The target is a DNA-binding protein from Actinomycetota, or possibly one domain of it: MSDKKTIRTCVGCNKKEEKNKLIRIIQQNGELLIDHKNLLGSRGANLHKSLDCLNWAIKTKAFHKALKFSGALNTSQVLNEFSSEVP

The starting binder is a nanobody of 120 residues: QVQLVESGGGLVQPGGSLRLSCAASGFTFSRRFMSWVRQAPGEGFEWVSSIFRDGDTLDGDSAKGRFTTSRDDAKNTLYLQMSNLQPEDTGVYYCATNDDDSYKFGYDSWGQGTQVTVSS

Computed backbone of the complex, before any changes:
Amino acid sequence: MSDKKTIRTCVGCNKKEEKNKLIRIIQQNGELLIDHKNLLGSRGANLHKSLDCLNWAIKTKAFHKALKFSGALNTSQVLNEFSSEVP
Amino acid sequence: QVQLVESGGGLVQPGGSLRLSCAASGFTFSRRFMSWVRQAPGEGFEWVSSIFRDGDTLDGDSAKGRFTTSRDDAKNTLYLQMSNLQPEDTGVYYCATNDDDSYKFGYDSWGQGTQVTVSS
């Protein structure tokens, strides 16, 4: 089996992209986290590895929409990861 | 050629205030998302705040209630007004930005930084 044609939309810029070029963002207890394994059962949002895409998604509340979450979301952990050169 | 030049850092006592500036050139500043990032001695980078082209801001936990980020598009200048500074705010403060098509962690353009030292 192959997933080479799996396409997702980045919630930041709304452009379509191959799934393997995107990261998956989840929430747990109101904390935004990167799902590095991409195997968790939580609802996820797809995003380019781009601080611009992350910040735009935060500003437009795209994570609330994609994750169907209505509470406060803490973004500091994800923003810190995106601001360093080392994932 | 993107150029970012920070200024306004210095030595202050705890509880003090500083206003940082970032002079930008070589790109259309008014269309660019801009950020402040800092690095404490021996630590990695910490995102401080960001500002959208329309002036809306995102503040990190360390900045909320103490720091105000603003921009003056007529002067191509980004500002960070810092108040109630504490020793843990010591570090080098950078302004930074990305090309919209850059799909990687980090920023592709950085200033050289300005040192902020908070010490009694």

The site is largely helical. One stretch of the target presents L51, D52, N55, I58 and K59, another runs from T75 to S84, and beside them lie strand residues I23 and I34, the H48 to S50 loop and a tail ending at P87. Numbering is sequential along each chain, with no antibody scheme. Every structure and binding outcome here is a prediction, with no affinity measurement behind it. Each mutant is made from, and compared with, the best design so far, called the incumbent.

In the starting binder, CDR2 residue D54 forms a salt bridge with target K59, and CDR3 residue F105 rests against target K49 and F82. What do D54N and F105Y do together?

Result: The modelled interaction gets much weaker, and the mutant cannot be placed reliably. Removing a charge or pushing a hydroxyl into a greasy spot could each be costly, and the pair does not separate them.

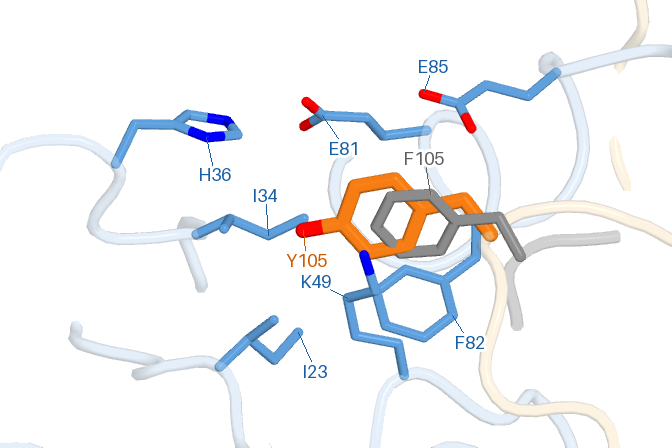
F105Y near target I23, I34, K49 and F82, with the old side chain gray, the new one orange and target residues blue. Dashes in these pictures mark polar contacts in a single prediction; the text follows the consensus of the predictions, so the two can differ.

Binder L58, in CDR2, leans on target I58. What if L58M is combined with F105R, replacing the ring beside target K49 and F82?

Result: Predicted binding falls sharply, leaving no trustworthy pose. Methionine is a mild change, so suspicion falls on arginine, which brings positive charge toward the target's lysine, though neither is tested alone.

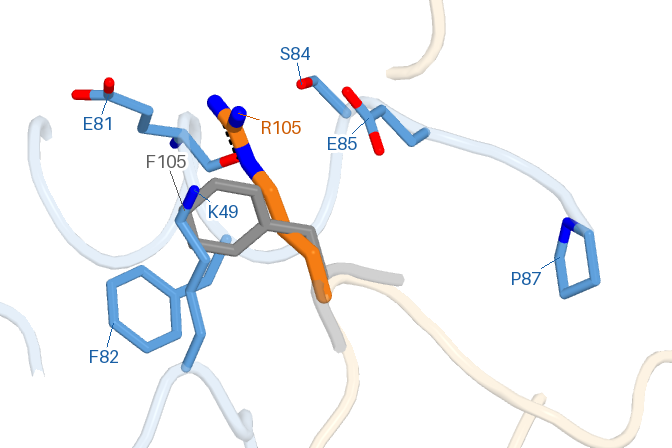
F105R near target K49, F82 and E85.

In CDR3, N98 grazes target L51, while D101 has no lasting contact. How do N98D and D101N, which move a negative charge along the loop, fare?

Result: The modelled interaction is far weaker, with no dependable pose. Such sparse contacts do not explain the loss, although a carboxylate beside the target's leucine may be unwelcome.

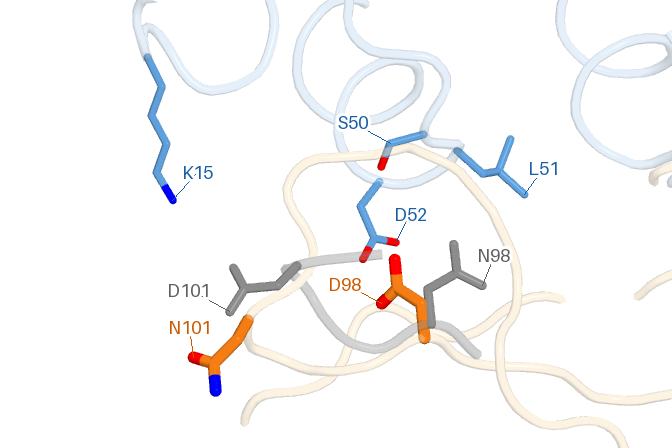
N98D and D101N, overlaid on the earlier pose, near target S50, L51 and D52.

CDR3 residue K104 makes a backbone-to-backbone hydrogen bond with target K49. What does K104H do?

Result: The modelled interaction stays about the same, and the substitution is not kept. Histidine makes the same bond, as is reasonable for a contact that does not use the side chain.

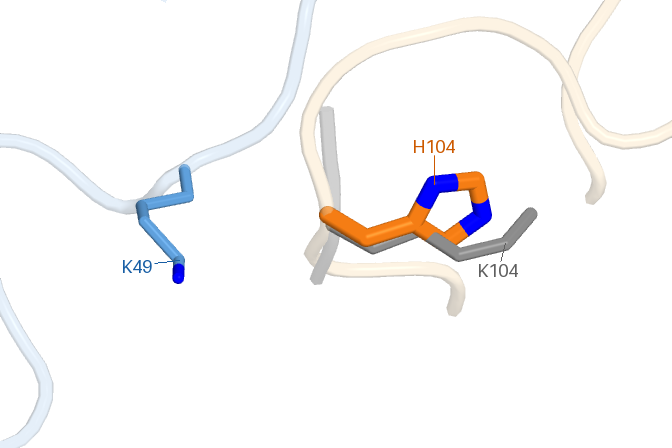
K104H beside target K49.

The binder's F52, in CDR2, lies against target N55 and K59, and its Y107, in CDR3, against target L51 and S83. What follows from F52Y with Y107K?

Result: A far weaker interaction is predicted, and the pose is uncertain. Lysine is probably a poor substitute for a ring covering leucine, but the added hydroxyl at binder position 52 may also contribute.

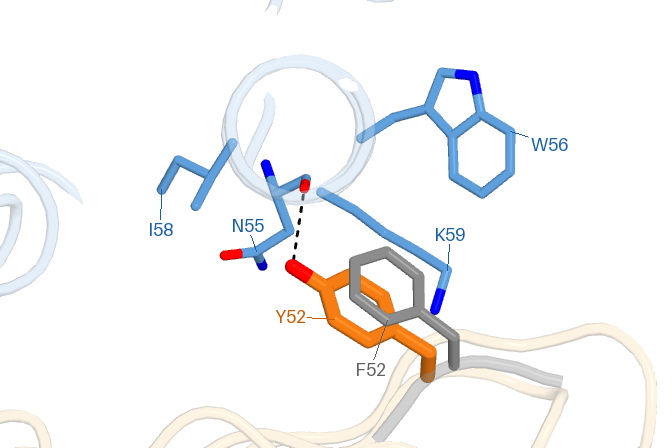
F52Y near target N55, W56, I58 and K59.

Suppose the rings of binder F52, on target N55 and K59, and binder F105, on target K49 and F82, give way to other hydrophobic groups. How does F52I with F105M compare?

Result: The modelled interaction weakens greatly, and no convincing complex emerges. Hydrophobicity alone seems insufficient, and at least one position may need a broad, flat face.

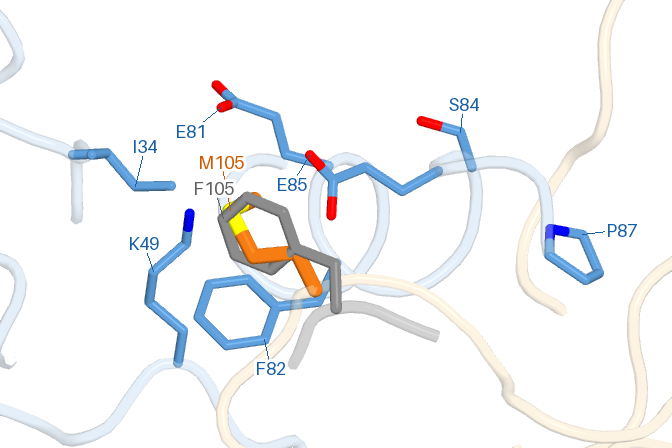
F105M near target I34, K49, F82 and E85.

The binder's own S50, in CDR2, makes no persistent contact with the target. What happens with S50K?

Result: This single substitution makes the modelled interaction much weaker and leaves the pose unresolved. A small residue can be hemmed in without making contacts, and there may be no room here for a long, charged chain.

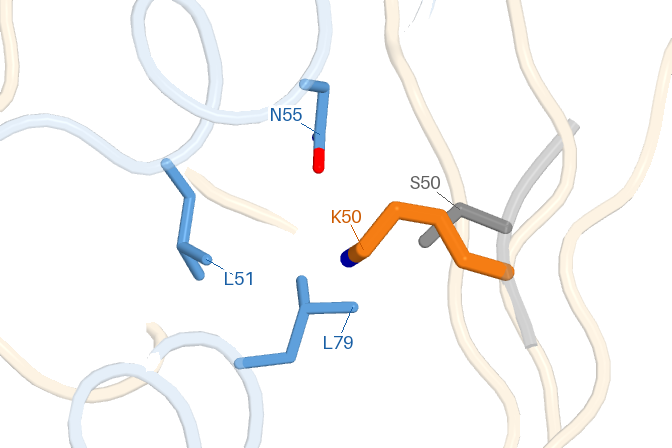
Binder S50K near target L51, N55 and L79.

CDR1 residue F33 sits against target N55, while binder D101 has no regular partner. What about F33Y with D101E?

Result: Binding is predicted to weaken, and the placement is unreliable. Both changes are conservative, and the original contacts do not reveal which is responsible.

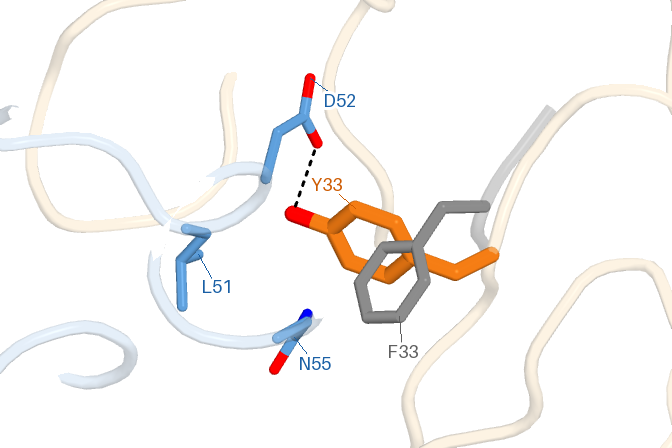
F33Y near target L51, D52 and N55.

In CDR3, Y103 rests on target H48, and Y107 on target L51 and S83. What is the effect of Y103E plus Y107W?

Result: The modelled interaction becomes much weaker, without a credible pose. Glutamate may cover the target's histidine poorly, or tryptophan may be too bulky for the tyrosine's space.

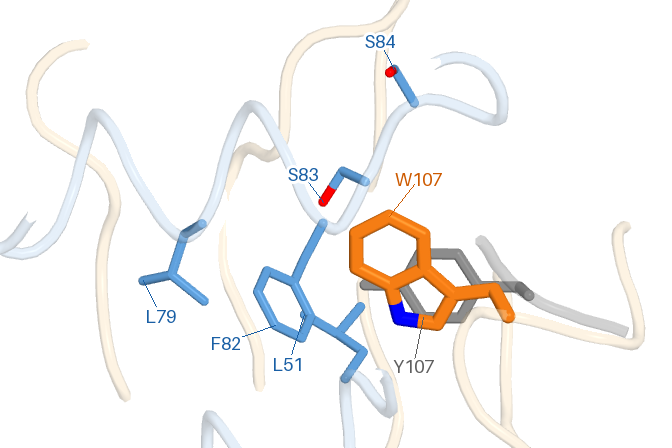
Y107W, overlaid on the earlier pose, near target L51, L79, F82 and S83.

Take binder Y103 again, on target H48, along with binder F105, on target K49 and F82. What do Y103R and F105W bring?

Result: The modelled interaction gets stronger, and this mutant becomes the incumbent. R103 both lies against target H48 and hydrogen-bonds to it. W105 keeps the old partners and reaches target I23, I34 and E85, suggesting that the larger ring fills a mostly hydrophobic pocket better. Binder V37 now meets target S83, binder Y107 meets target F82, and binder S102 gains a backbone hydrogen bond to target S50, while binder G106 loses its backbone bond to target F82. The credit belongs to the pair.

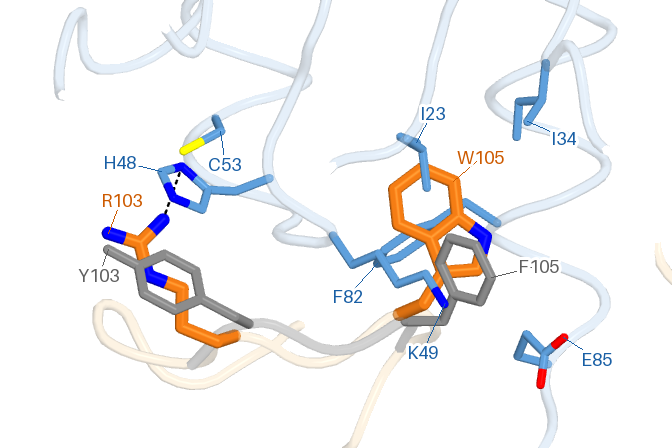
F105W and Y103R near target I23, I34, H48, K49, F82 and E85.

With R103 and W105 in place, binder F52 still lies on target N55 and K59. What does F52L do alone?

Result: The modelled interaction is much weaker. Leucine keeps both partners and adds target W56, and binder W105 gains a hydrogen bond to target E85. However, binder F33 loses its packing on target N55, and binder N98 on target L51. The phenylalanine probably helps seat its neighbours against this helix.

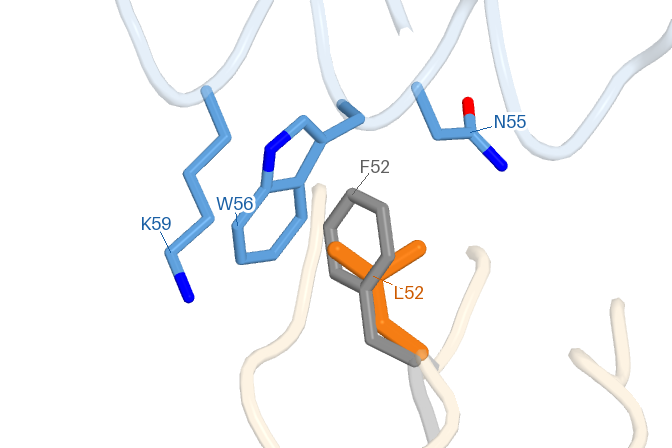
F52L near target N55, W56 and K59, with the old binder overlaid on the new pose.

Binder F33 contacts target N55, and CDR3 residue D99 only brushes target D52. How does the incumbent respond to F33Y with D99E?

Result: Predicted binding is essentially unchanged, so neither substitution is kept. Y33 adds a hydrogen bond to target N55, E99 remains marginal, and binder D101 gains a backbone bond to target D52. New hydrogen bonds may merely replace ones made with water. Tyrosine at binder position 33 is at least tolerated in this setting.

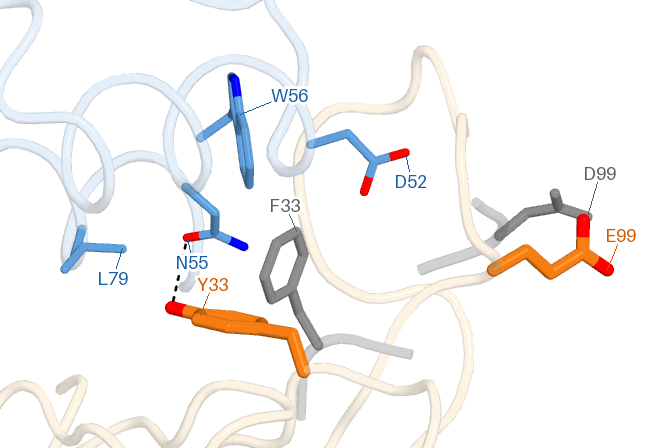
F33Y and D99E near target D52, N55, W56 and L79.

CDR3 residue G106 now makes only glancing contact with target F82 and E85. What comes of G106D?

Result: The modelled interaction weakens drastically, and no pose can be trusted. The loop may need glycine's small size or backbone freedom, and aspartate also brings negative charge near the target's glutamate.

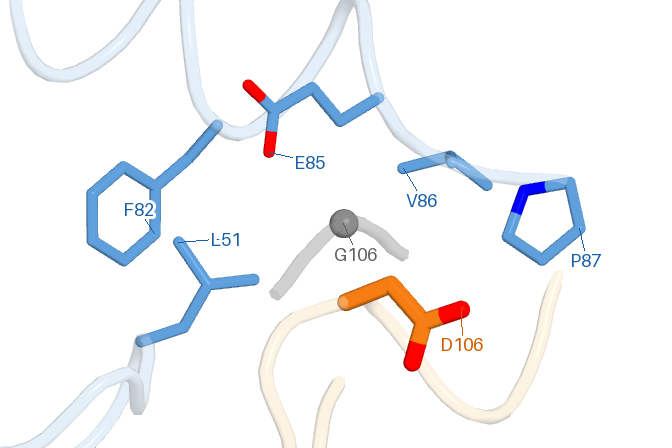
G106D near target L51, F82, E85 and P87.

CDR2 residue D56 forms a salt bridge with target K59, while CDR3 residue D108 has no steady partner. What happens with D56N and D108E?

Result: The modelled interaction gets weaker. N56 no longer holds the lysine, E108 just skims target P87, and binder R103 loses its hydrogen bond to target H48. The missing salt bridge is the likeliest cause, though it is not isolated.

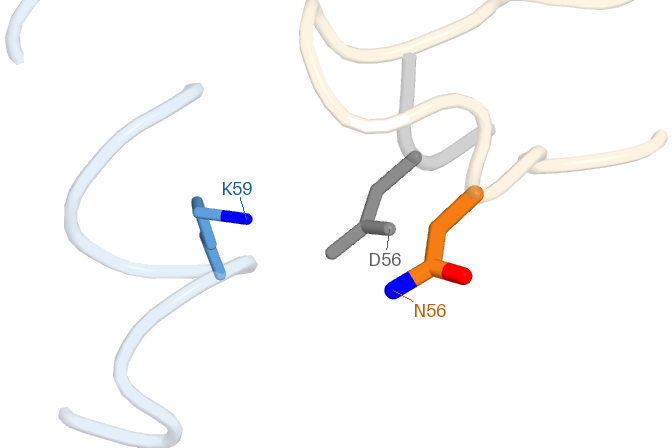
D56N beside target K59.

In the present incumbent, binder K104 only lightly touches target K49, S50, L51 and F82. What does K104H do in this background?

Result: A stronger interaction is predicted, and H104 joins the incumbent. It restores the backbone-to-backbone bond with target K49, while binder R103 shifts its hydrogen bond from target H48 to target S50. The same substitution was neutral when lysine already made that backbone bond, so histidine may help by settling a loop altered by R103 and W105.

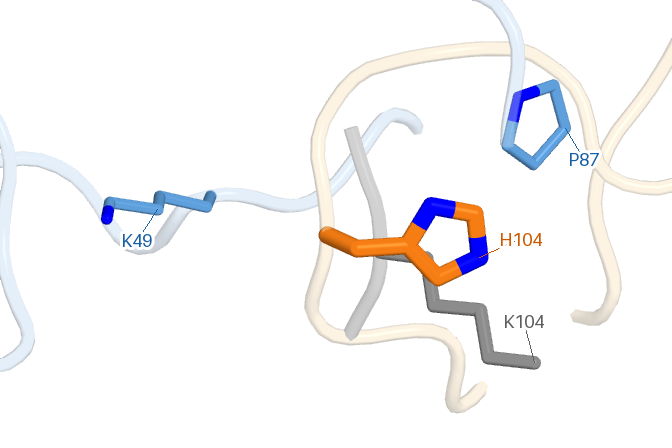
K104H near target K49 and P87.

CDR1 residue F29 has no consistent target contact, and CDR3 residue D100 sits close to the like charge of target D52. What do F29I and D100E change?

Result: The modelled interaction strengthens, and both substitutions are carried forward. I29 still makes no steady contact, and E100 only grazes target D52, possibly easing repulsion. Binder R53 gains a salt bridge to that aspartate, binder F45 meets target S83, and binder R103 returns its hydrogen bond from target S50 to H48. Binder W47 loses packing on target N80, and binder Y107 a hydrogen bond to target S83. An indirect contribution from I29 cannot be excluded.

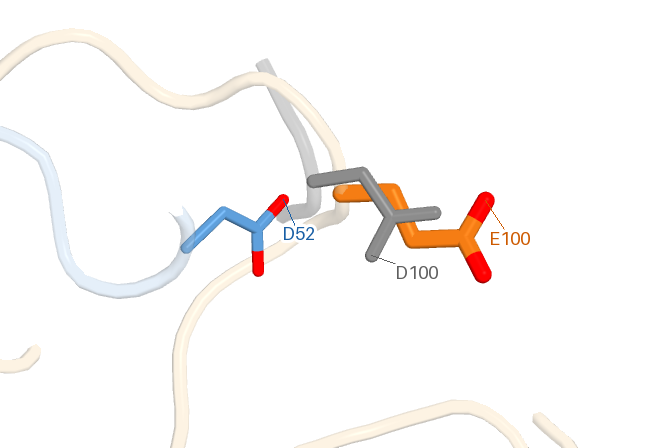
D100E beside target D52.

Binder R103 lies against and hydrogen-bonds to target H48, while binder Y107 covers target L51, F82 and S83. What about R103Y with Y107K?

Result: Predicted binding drops steeply, and the mutant finds no reliable placement. The starting design had a defined pose with Y103, whereas both mutants carrying K107 lack one, which points toward the lysine without proving it.

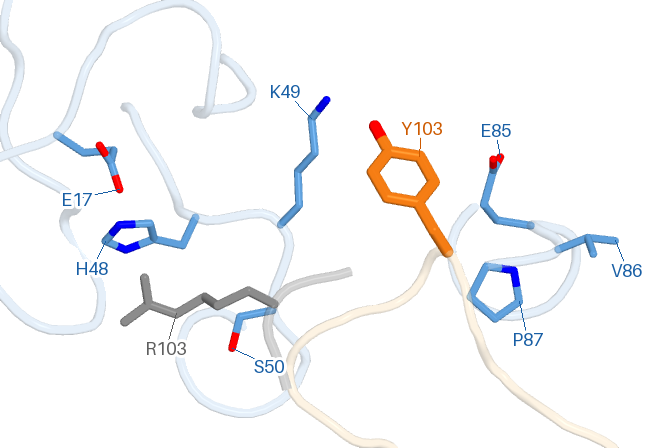
R103Y, overlaid on the earlier pose, near target H48, K49 and S50.

Binder G106 skims target F82, E85 and P87, and its neighbour Y107 covers target L51, F82 and S83. How do G106A and Y107W fare?

Result: The modelled interaction gets much weaker. A106 presses on target E85, and W107 keeps the tyrosine's partners while hydrogen-bonding to target S83. Elsewhere, binder V37 leaves target S83, binder R53 loses its salt bridge to target D52, and binder H104 loses its backbone bond to target K49. Extra bulk at either position may displace the loop.

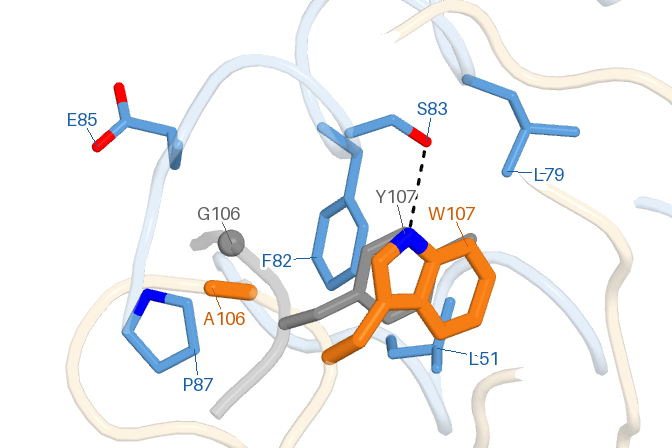
G106A and Y107W near target L51, L79, F82, S83 and E85.

The best design overall carries F29I, D100E, Y103R, K104H and F105W. Its modelled interaction is much stronger than the starting binder's, and its interface is predicted with confidence: QVQLVESGGGLVQPGGSLRLSCAASGFTISRRFMSWVRQAPGEGFEWVSSIFRDGDTLDGDSAKGRFTTSRDDAKNTLYLQMSNLQPEDTGVYYCATNDEDSRHWGYDSWGQGTQVTVSS

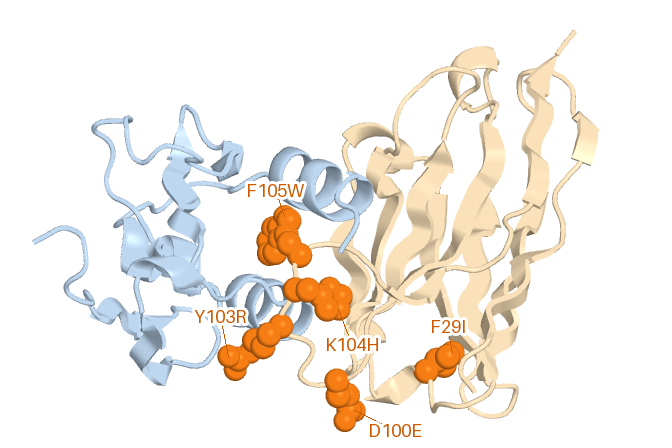
The final complex, with the target pale blue, the binder pale orange and the side chains that differ from the start as orange spheres.

What, then, does this target want? The predictions favor a large aromatic group at binder position 105, where tryptophan sits among target I23, I34, L47, K49, L54, V78, F82 and E85. Around it, they favor R103 against target H48, H104 with its backbone paired to target K49, glycine at 106, and Y107 over target L51, F82 and S83.

Along the target's L51 to K59 helix, the favored binder has an aromatic ring at 33, phenylalanine at 52, leucine at 58, and complementary charges: D54 and D56 for target K59, and R53 for target D52. Framework residues V37, F45 and W47 cover the other helical stretch, from target S76 to S83.

The clearest things to avoid in the binder, each predicted to be costly on its own, are lysine at 50, leucine at 52 and aspartate at 106. Paired substitutions also argue, less directly, against neutralizing D54 or D56, giving up the ring at 105, and putting lysine or tryptophan at 107.